The target is Cupin from Mycolicibacter nonchromogenicus: MWRTAAISATLAVVLAPSAGATPSDKTHGVTLSQTTGEGRDYFLREITIEPGGSTGWHWHGGTVFGVVRQGTLTHNRADCSLDGIYGPGDPMTEPGGPEHAHIGRNLGSTPVVLEAVYLLPIDAPFFEDAPDPGCGYA

The starting nanobody, numbered sequentially rather than by an antibody scheme: QVQLQESGGGLVEAGGSLRLSCLGSGLTVSLYNFGWFRQAPGKEREFVASILSSDGSTNYADSVKGRFTISRDNAKNTVYLQMSSLKPEDTAVYYCAGNKAGGPPVWGQGTQVTVSS

The two are predicted to dock like this:
């Protein structure tokens, strides 16, 4: 005689706990111009990071070219390595793709102002939040 | 070949002072942005101070503000970290790193600083 025990096995969702996204802090962006052509969206944006602020960990769906207009930007890759320290007039390039998560931090006492050109797939967001990789920035 | 070489580390009592040096070879220090970083045992490397090539402006981690000073001597092709009022918590390997605008960073080998209580 068979008795079917329903094993509820739910469950398991064992969520590996995903590291939580790191939200931006004291960071604001404004689109100065935009156009669409040749299967891409092009944006010129101004990003301001107030003293002690950060972009949070994020990545872009396409390439971003930037230049620092004001202040000092400390920029790190998701492996915690320094990408660079950038001041007024310094160019920077952020490759697209989720494997290129990065963070920009304003460790100084004056605003950081960036001008950046975004080369994105049609209708892509400016950025996607990424998990905190555990670099210990406090 | 571009290189950075730290020196000036050592053992010092709490409340004491040290000056670290970062000598550039194969690069012109005035064209680079520089930072000092430190790594204590079992911890991640953390930012300490920076100085910009463009205007010489400086930034500091909160934990060292008022106690540490970054400076640059272009004639000696050297970046300094003057450390004062040292605490046991300042014990770490100290690294300098620098980049020319748009270029990849160059790291030094590190110098040990040990602050005894």
């Amino acid at each position: 005689m068979w008795r079917t025990a329903a094993i509820s096995a739910t469950l398991a969702v064992v969520l590996a706990p995903s590291a939580g996204a790191t939200p931006s802090d004291k960071t604001h962006g404004v689109t100065l111009s935009q156009t669409t052509g040749e299967g891409r969206d092009y944006f010129l944006r101004e990003i301001t990071i107030e003293p002690g602020g950060s972009t949070g960990w994020h990545w872009h769906g396409g390439t971003v070219f930037g230049v620092v207009r004001q202040g000092t930007l400390t920029h790190n890759r998701a492996d915690c390595s320094l990408d660079g320290i950038y001041g007024p007039g310094d160019p920077m390039t952020e490759p697209g793709g989720p494997e290129h998560a990065h963070i920009g931090r304003n460790l100084g006492s004056t605003p950081v102002v960036l001008e950046a050109v975004y080369l994105l797939p049609i209708d892509a967001p400016f950025f996607e939040d990424a998990p905190d990789p555990g670099c210990g920035y406090a | 070949q571009v290189q950075l070489q730290e020196s000036g580390g050592g053992l010092v009592e709490a409340g004491g002072s040290l000056r670290l040096s970062c000598l550039g070879s194969g690069l012109t220090v005035s064209l680079y942005n520089f930072g000092w970083f430190r790594q204590a045992p079992g911890k991640e490397r953390e930012f300490v101070a920076s100085i910009l090539s463009s205007d010489g402006s400086t930034n500091y981690a909160d934990s060292v503000k008022g106690r540490f000073t970054i400076s640059r001597d272009n004639a000696k092709n050297t970046v300094y970290l003057q450390m004062s009022s040292l605490k046991p918590e300042d014990t770490a390997v100290y690294y300098c790193a620098g980049n020319k605008a748009g270029g990849p960073p160059v790291w030094g080998q590190g110098t040990q600083v040990t602050v005894s209580s």

Every verdict on binding here is computed from the interface of a predicted structure; nothing is measured.

Predicted affinity following N59→H in the binder's CDR2 turns out lower. The asparagine hydrogen-bonds to target T72 and lies against T72, L107 and G108, whereas the histidine design has no reliable placement on the target. A bulkier ring may fit poorly where the small amide sits. The starting design remains the baseline.

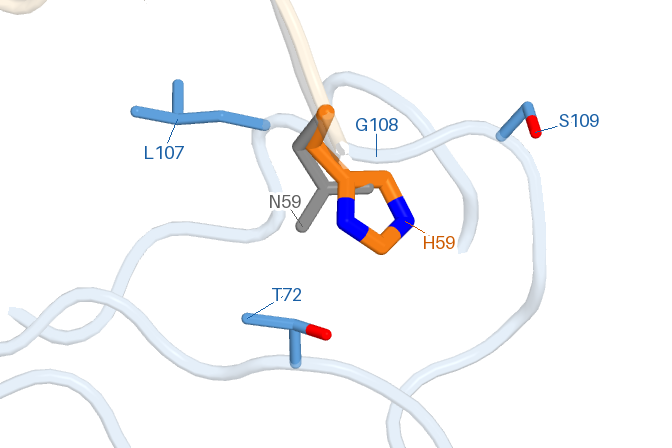
N59→H laid onto the earlier pose near target T72, L107 and G108, with the old side chain gray, the new one orange and target residues blue. Each close-up shows one of several predicted models, with close polar atoms joined by dashes; the text goes by what most predictions agree on, which may be fewer bonds.

N33→S + S50→G + N99→S likely disfavors complex formation. In the baseline, N33 of CDR1 and N99 of CDR3 both hydrogen-bond to the backbone of target I85, a strand residue. N33 also bonds to target D90, and S50 of CDR2 rests on target I85. With all three shortened, no convincing complex emerges. Serine may be too short to reach that backbone, though we cannot single out one substitution.

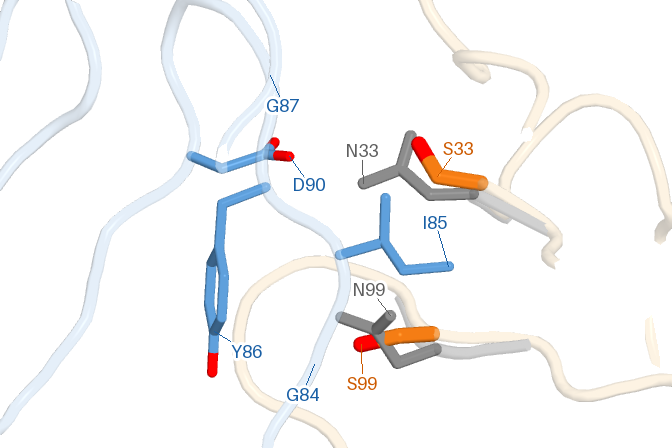
N99→S and N33→S laid onto the earlier pose, beside target G84, I85 and D90.

With P105→M in CDR3, modelled binding to the target rises. The proline lies against target L82 and D83, and methionine keeps those contacts while extending to G84. A longer, flexible nonpolar side chain plausibly covers this stretch more fully. Binder N59 loses its contact with target L107, but the design still comes out ahead and becomes the baseline.

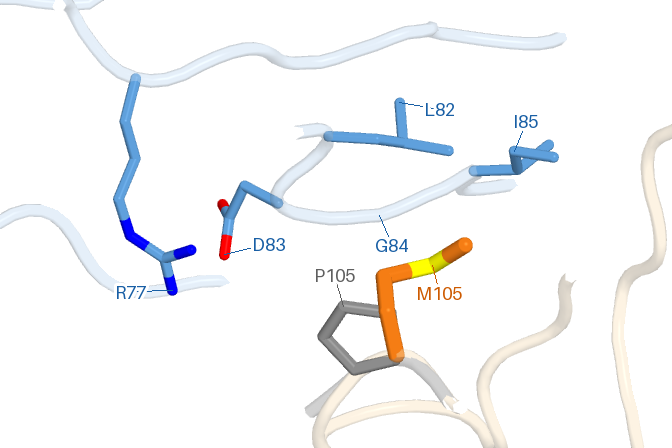
P105→M with target L82, D83 and G84.

Predicted affinity following S50→I turns out much lower. In the current baseline, this CDR2 serine only grazes target T72, and with isoleucine the binder finds no dependable pose. There is little contact to lose, so I suspect the trouble lies in what is added, a β-branched, nonpolar group next to a polar threonine.

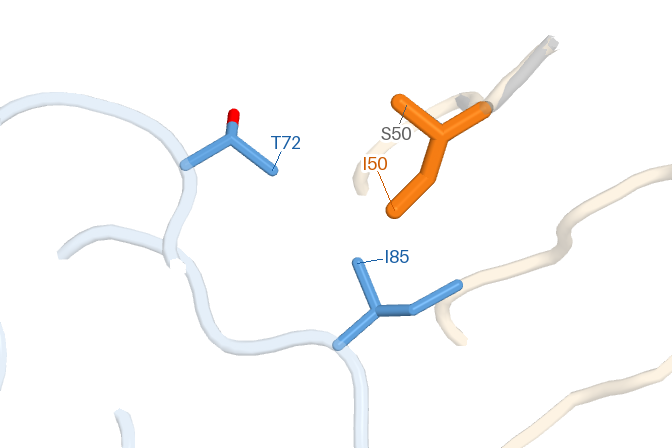
S50→I laid onto the earlier pose, with target T72 and I85.

L52→F likely disfavors complex formation, and strongly. The CDR2 leucine sits against target T72 and G87, while the phenylalanine design cannot be placed with confidence. Contact with a glycine means lying close to the target's main chain, which may leave little room for a rigid ring.

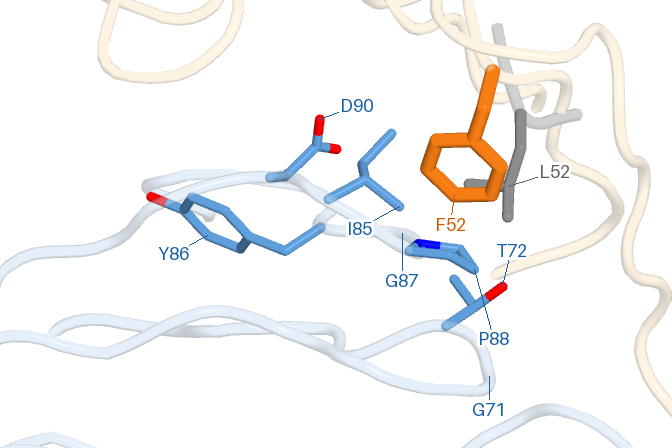
L52→F among target T72, G87 and P88.

With G35→S in CDR1, modelled binding drops sharply. The glycine just brushes target I85, and the serine design yields no trustworthy complex. So faint a contact does not explain so large a loss. Perhaps there is no space for a side chain, or the binder's own backbone prefers glycine here.

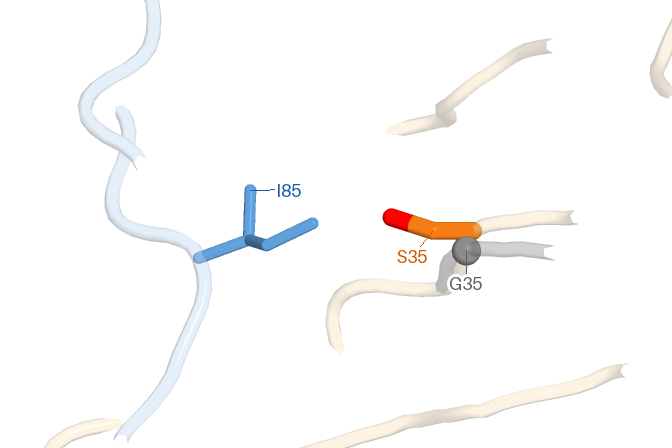
G35→S beside target I85.

Predicted affinity following N33→I + S54→Y + M105→W turns out far lower. Isoleucine cannot make the side-chain hydrogen bonds that asparagine offers near target I85 and D90. Tyrosine adds bulk in CDR2 where serine only skims target P88, and tryptophan puts a broad, stiff ring where methionine follows target L82 through G84. Any of these could be responsible, and the new pose is too uncertain to tell us which.

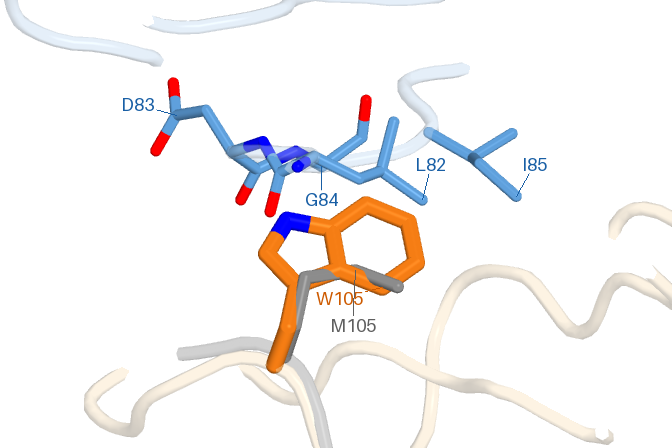
M105→W laid onto the earlier pose, along target L82, D83 and G84.

L52→Y likely disfavors complex formation by a wide margin. Leucine's fit against target T72 and G87 again gives way to an unsettled pose. Tyrosine's hydroxyl does not rescue the ring, and with both aromatics faring badly as single substitutions, size or shape looks like the limit at this position.

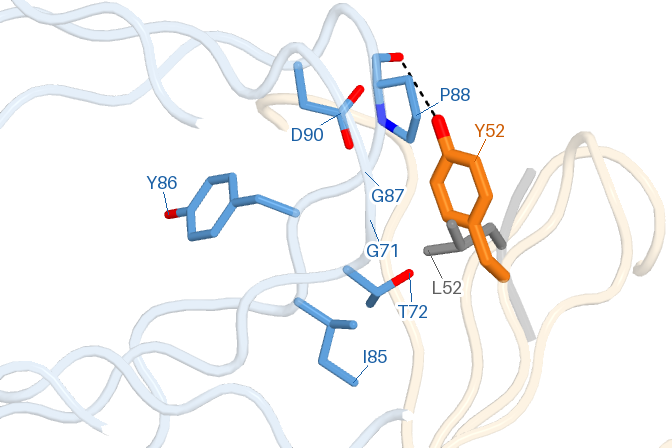
L52→Y among target T72, G87 and P88.

With F34→G + A101→V + G102→Y, modelled binding falls steeply. In the baseline, F34 of CDR1 hardly meets target I85, while in CDR3, A101 rests on target D90 and G102 lightly touches target P91. The new design has no credible docked arrangement. Removing the phenylalanine could undermine the nanobody's own core, or the larger CDR3 residues could crowd the target, but these effects are not separated.

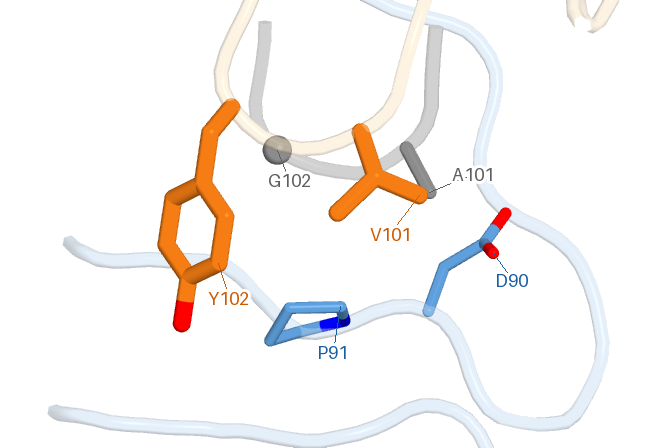
A101→V and G102→Y with target D90 and P91.

Predicted affinity following N33→K + G35→K + G102→S turns out much lower. A lysine at binder position 33 could in principle pair with target D90, but no reliable pose appears. It also replaces the asparagine that bonds to the backbone of target I85, and the other lysine lands where even serine is poorly tolerated. That may suffice to explain the loss, whatever S102 does near target P91.

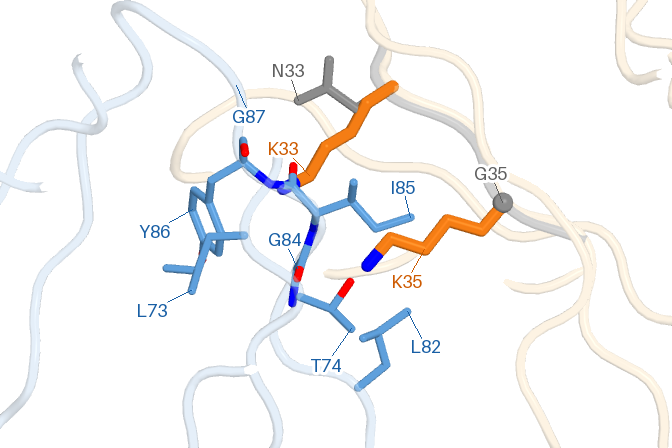
N33→K and G35→K laid onto the earlier pose, near target T74, L82 and I85.

L52→T + G102→I + M105→Y likely disfavors complex formation severely. The design swaps out the leucine lying on target T72 and G87 and the methionine covering target L82 through G84, and it puts a β-branched residue near target P91. Its placement is too doubtful to read new contacts from. Disturbing two established nonpolar contacts at once is a plausible cause, and the baseline still carries only P105→M.

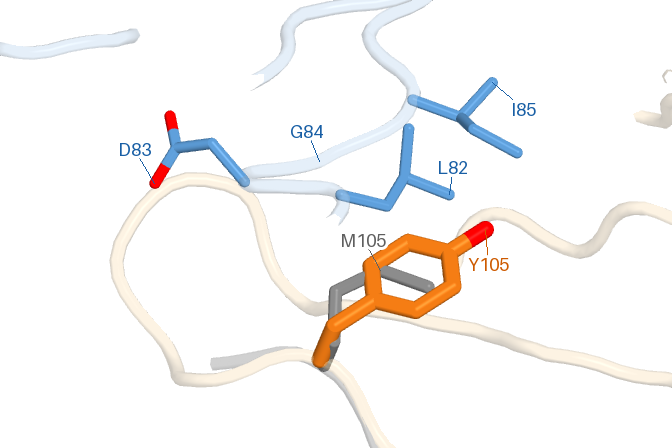
M105→Y with target L82, D83 and G84.

With S53→R in CDR2, modelled binding rises greatly. The serine makes no consistent contact with the target, whereas arginine forms a salt bridge with target D90. Its length and positive charge presumably let an idle position reach a carboxylate that binder N33 and A101 already engage. This design becomes the baseline, carrying R53 along with M105.

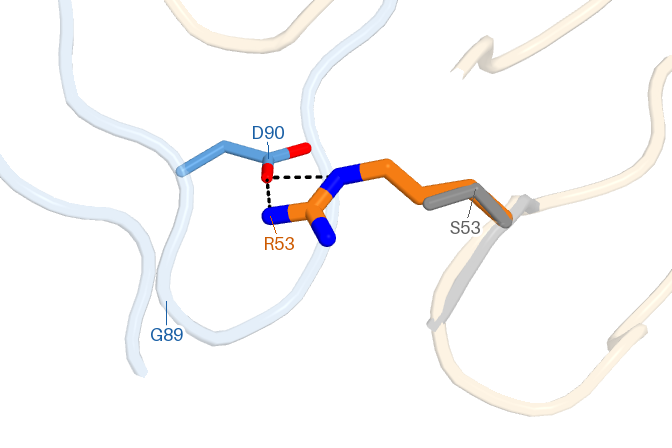
S53→R with target G89 and D90.

Predicted affinity following S50→Q + L52→P + G102→L turns out higher. Where serine only skirts target T72 and I85, glutamine lies against T72 and hydrogen-bonds to T74. Isoleucine's earlier trouble at this position therefore probably reflects shape or polarity more than size. Leucine turns glycine's glancing touch on target P91 into proper packing against P91 and M92, both natural partners for a nonpolar side chain.

Proline, by contrast, keeps only a trace of the former leucine's contact with target T72 and G87. Elsewhere, binder N99 gains packing against target I85 and binder A101 against target P91, while binder N59 loses its hydrogen bond to target T72. The gains apparently outweigh the losses, but no single substitution can claim the credit. All three pass into the baseline.

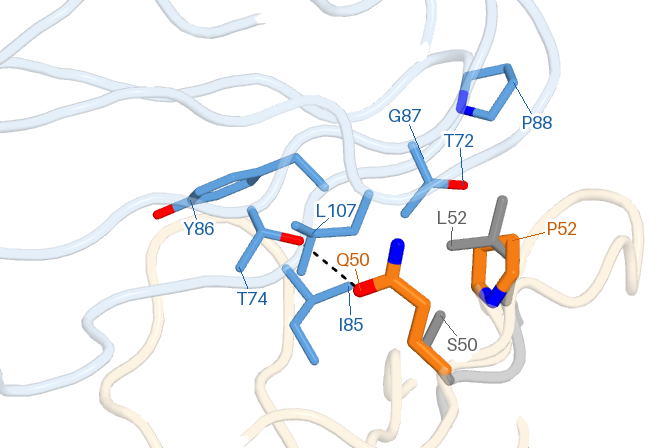
L52→P and S50→Q with target T72, T74 and G87.

R53→S + N99→H + L102→G likely disfavors complex formation, and heavily. The two reversions remove the side chains that bridge to target D90 and cover target P91 and M92. Histidine replaces the asparagine that lies on target G84 and I85 and bonds to the I85 backbone. No convincing pose remains. Given arginine's effect on its own, its removal probably contributes, though the share of the other two is unknown.

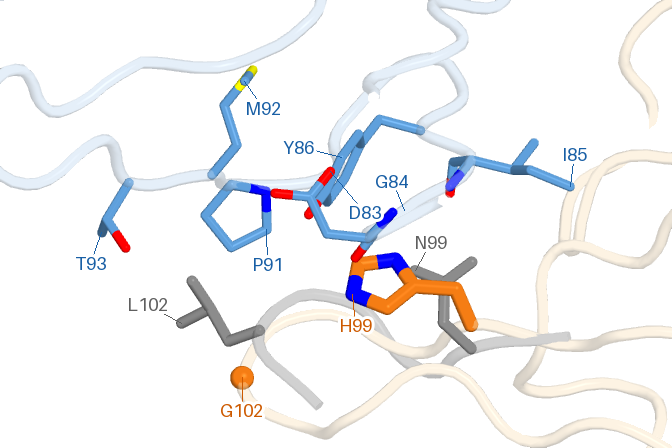
N99→H and L102→G laid onto the earlier pose, with target G84, I85, P91 and M92.

With N59→H, now on the current baseline, modelled binding drops. Asparagine contacts target L107 and G108, and histidine keeps only G108. The hydrogen bond to target T72 is already absent from this baseline, so its loss cannot explain both histidine results. A poorer fit of the ring against this target loop would account for both, and N59 stays.

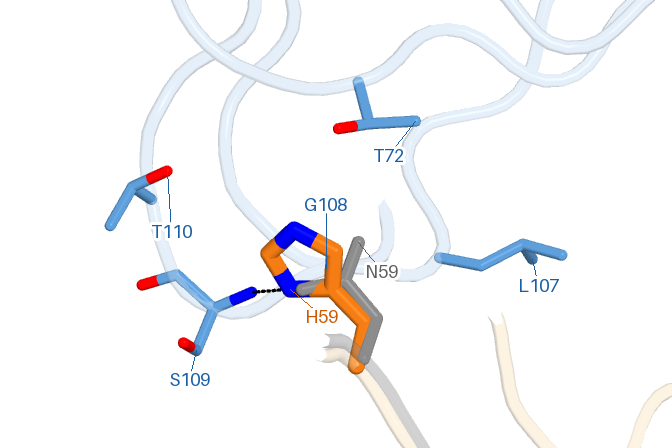
N59→H with target T72, L107 and G108.

The best design overall carries S50→Q + L52→P + S53→R + G102→L + P105→M. It is predicted to bind far better than the start, with moderate confidence in the modelled interface.

Its sequence is: QVQLQESGGGLVEAGGSLRLSCLGSGLTVSLYNFGWFRQAPGKEREFVAQIPRSDGSTNYADSVKGRFTISRDNAKNTVYLQMSSLKPEDTAVYYCAGNKALGPMVWGQGTQVTVSS

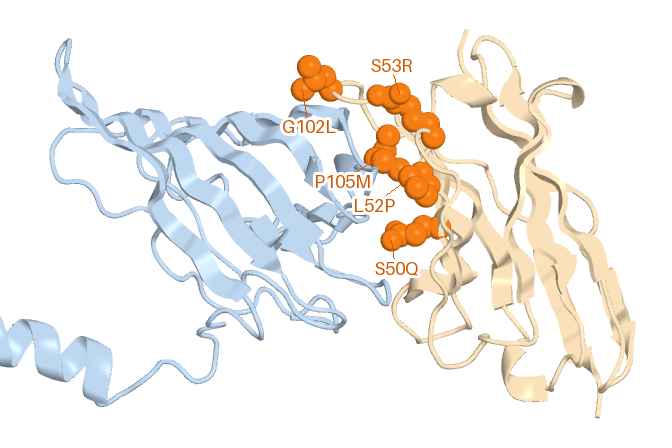
The whole final complex, with the target pale blue, the binder pale orange and side chains that differ from the start as orange spheres.

The predictions favor a binder that meets the target's L82 to M92 stretch with polar groups in the middle and nonpolar ones at either end. In the middle, binder N33 and N99 hydrogen-bond to the backbone of target I85, and a long, positive R53 pairs with target D90, the clearest gain from any single substitution. At one end, the binder's flexible M105 and framework F37 and W107 gather around target L82. At the other, its small A101 and aliphatic L102 cover target D90 to M92. Alongside, binder Q50 offers an amide to target T74, while binder F47 and N59 rest on the target loop around L107.

The predictions argue against aromatic rings at binder position 52, isoleucine at 50, histidine at 59 and even a small side chain at 35. Replacing N33 or N99, or putting an aromatic residue at 105, also fares badly, but only in combined designs. Those warnings are therefore less certain, as are the individual merits of Q50, P52 and L102.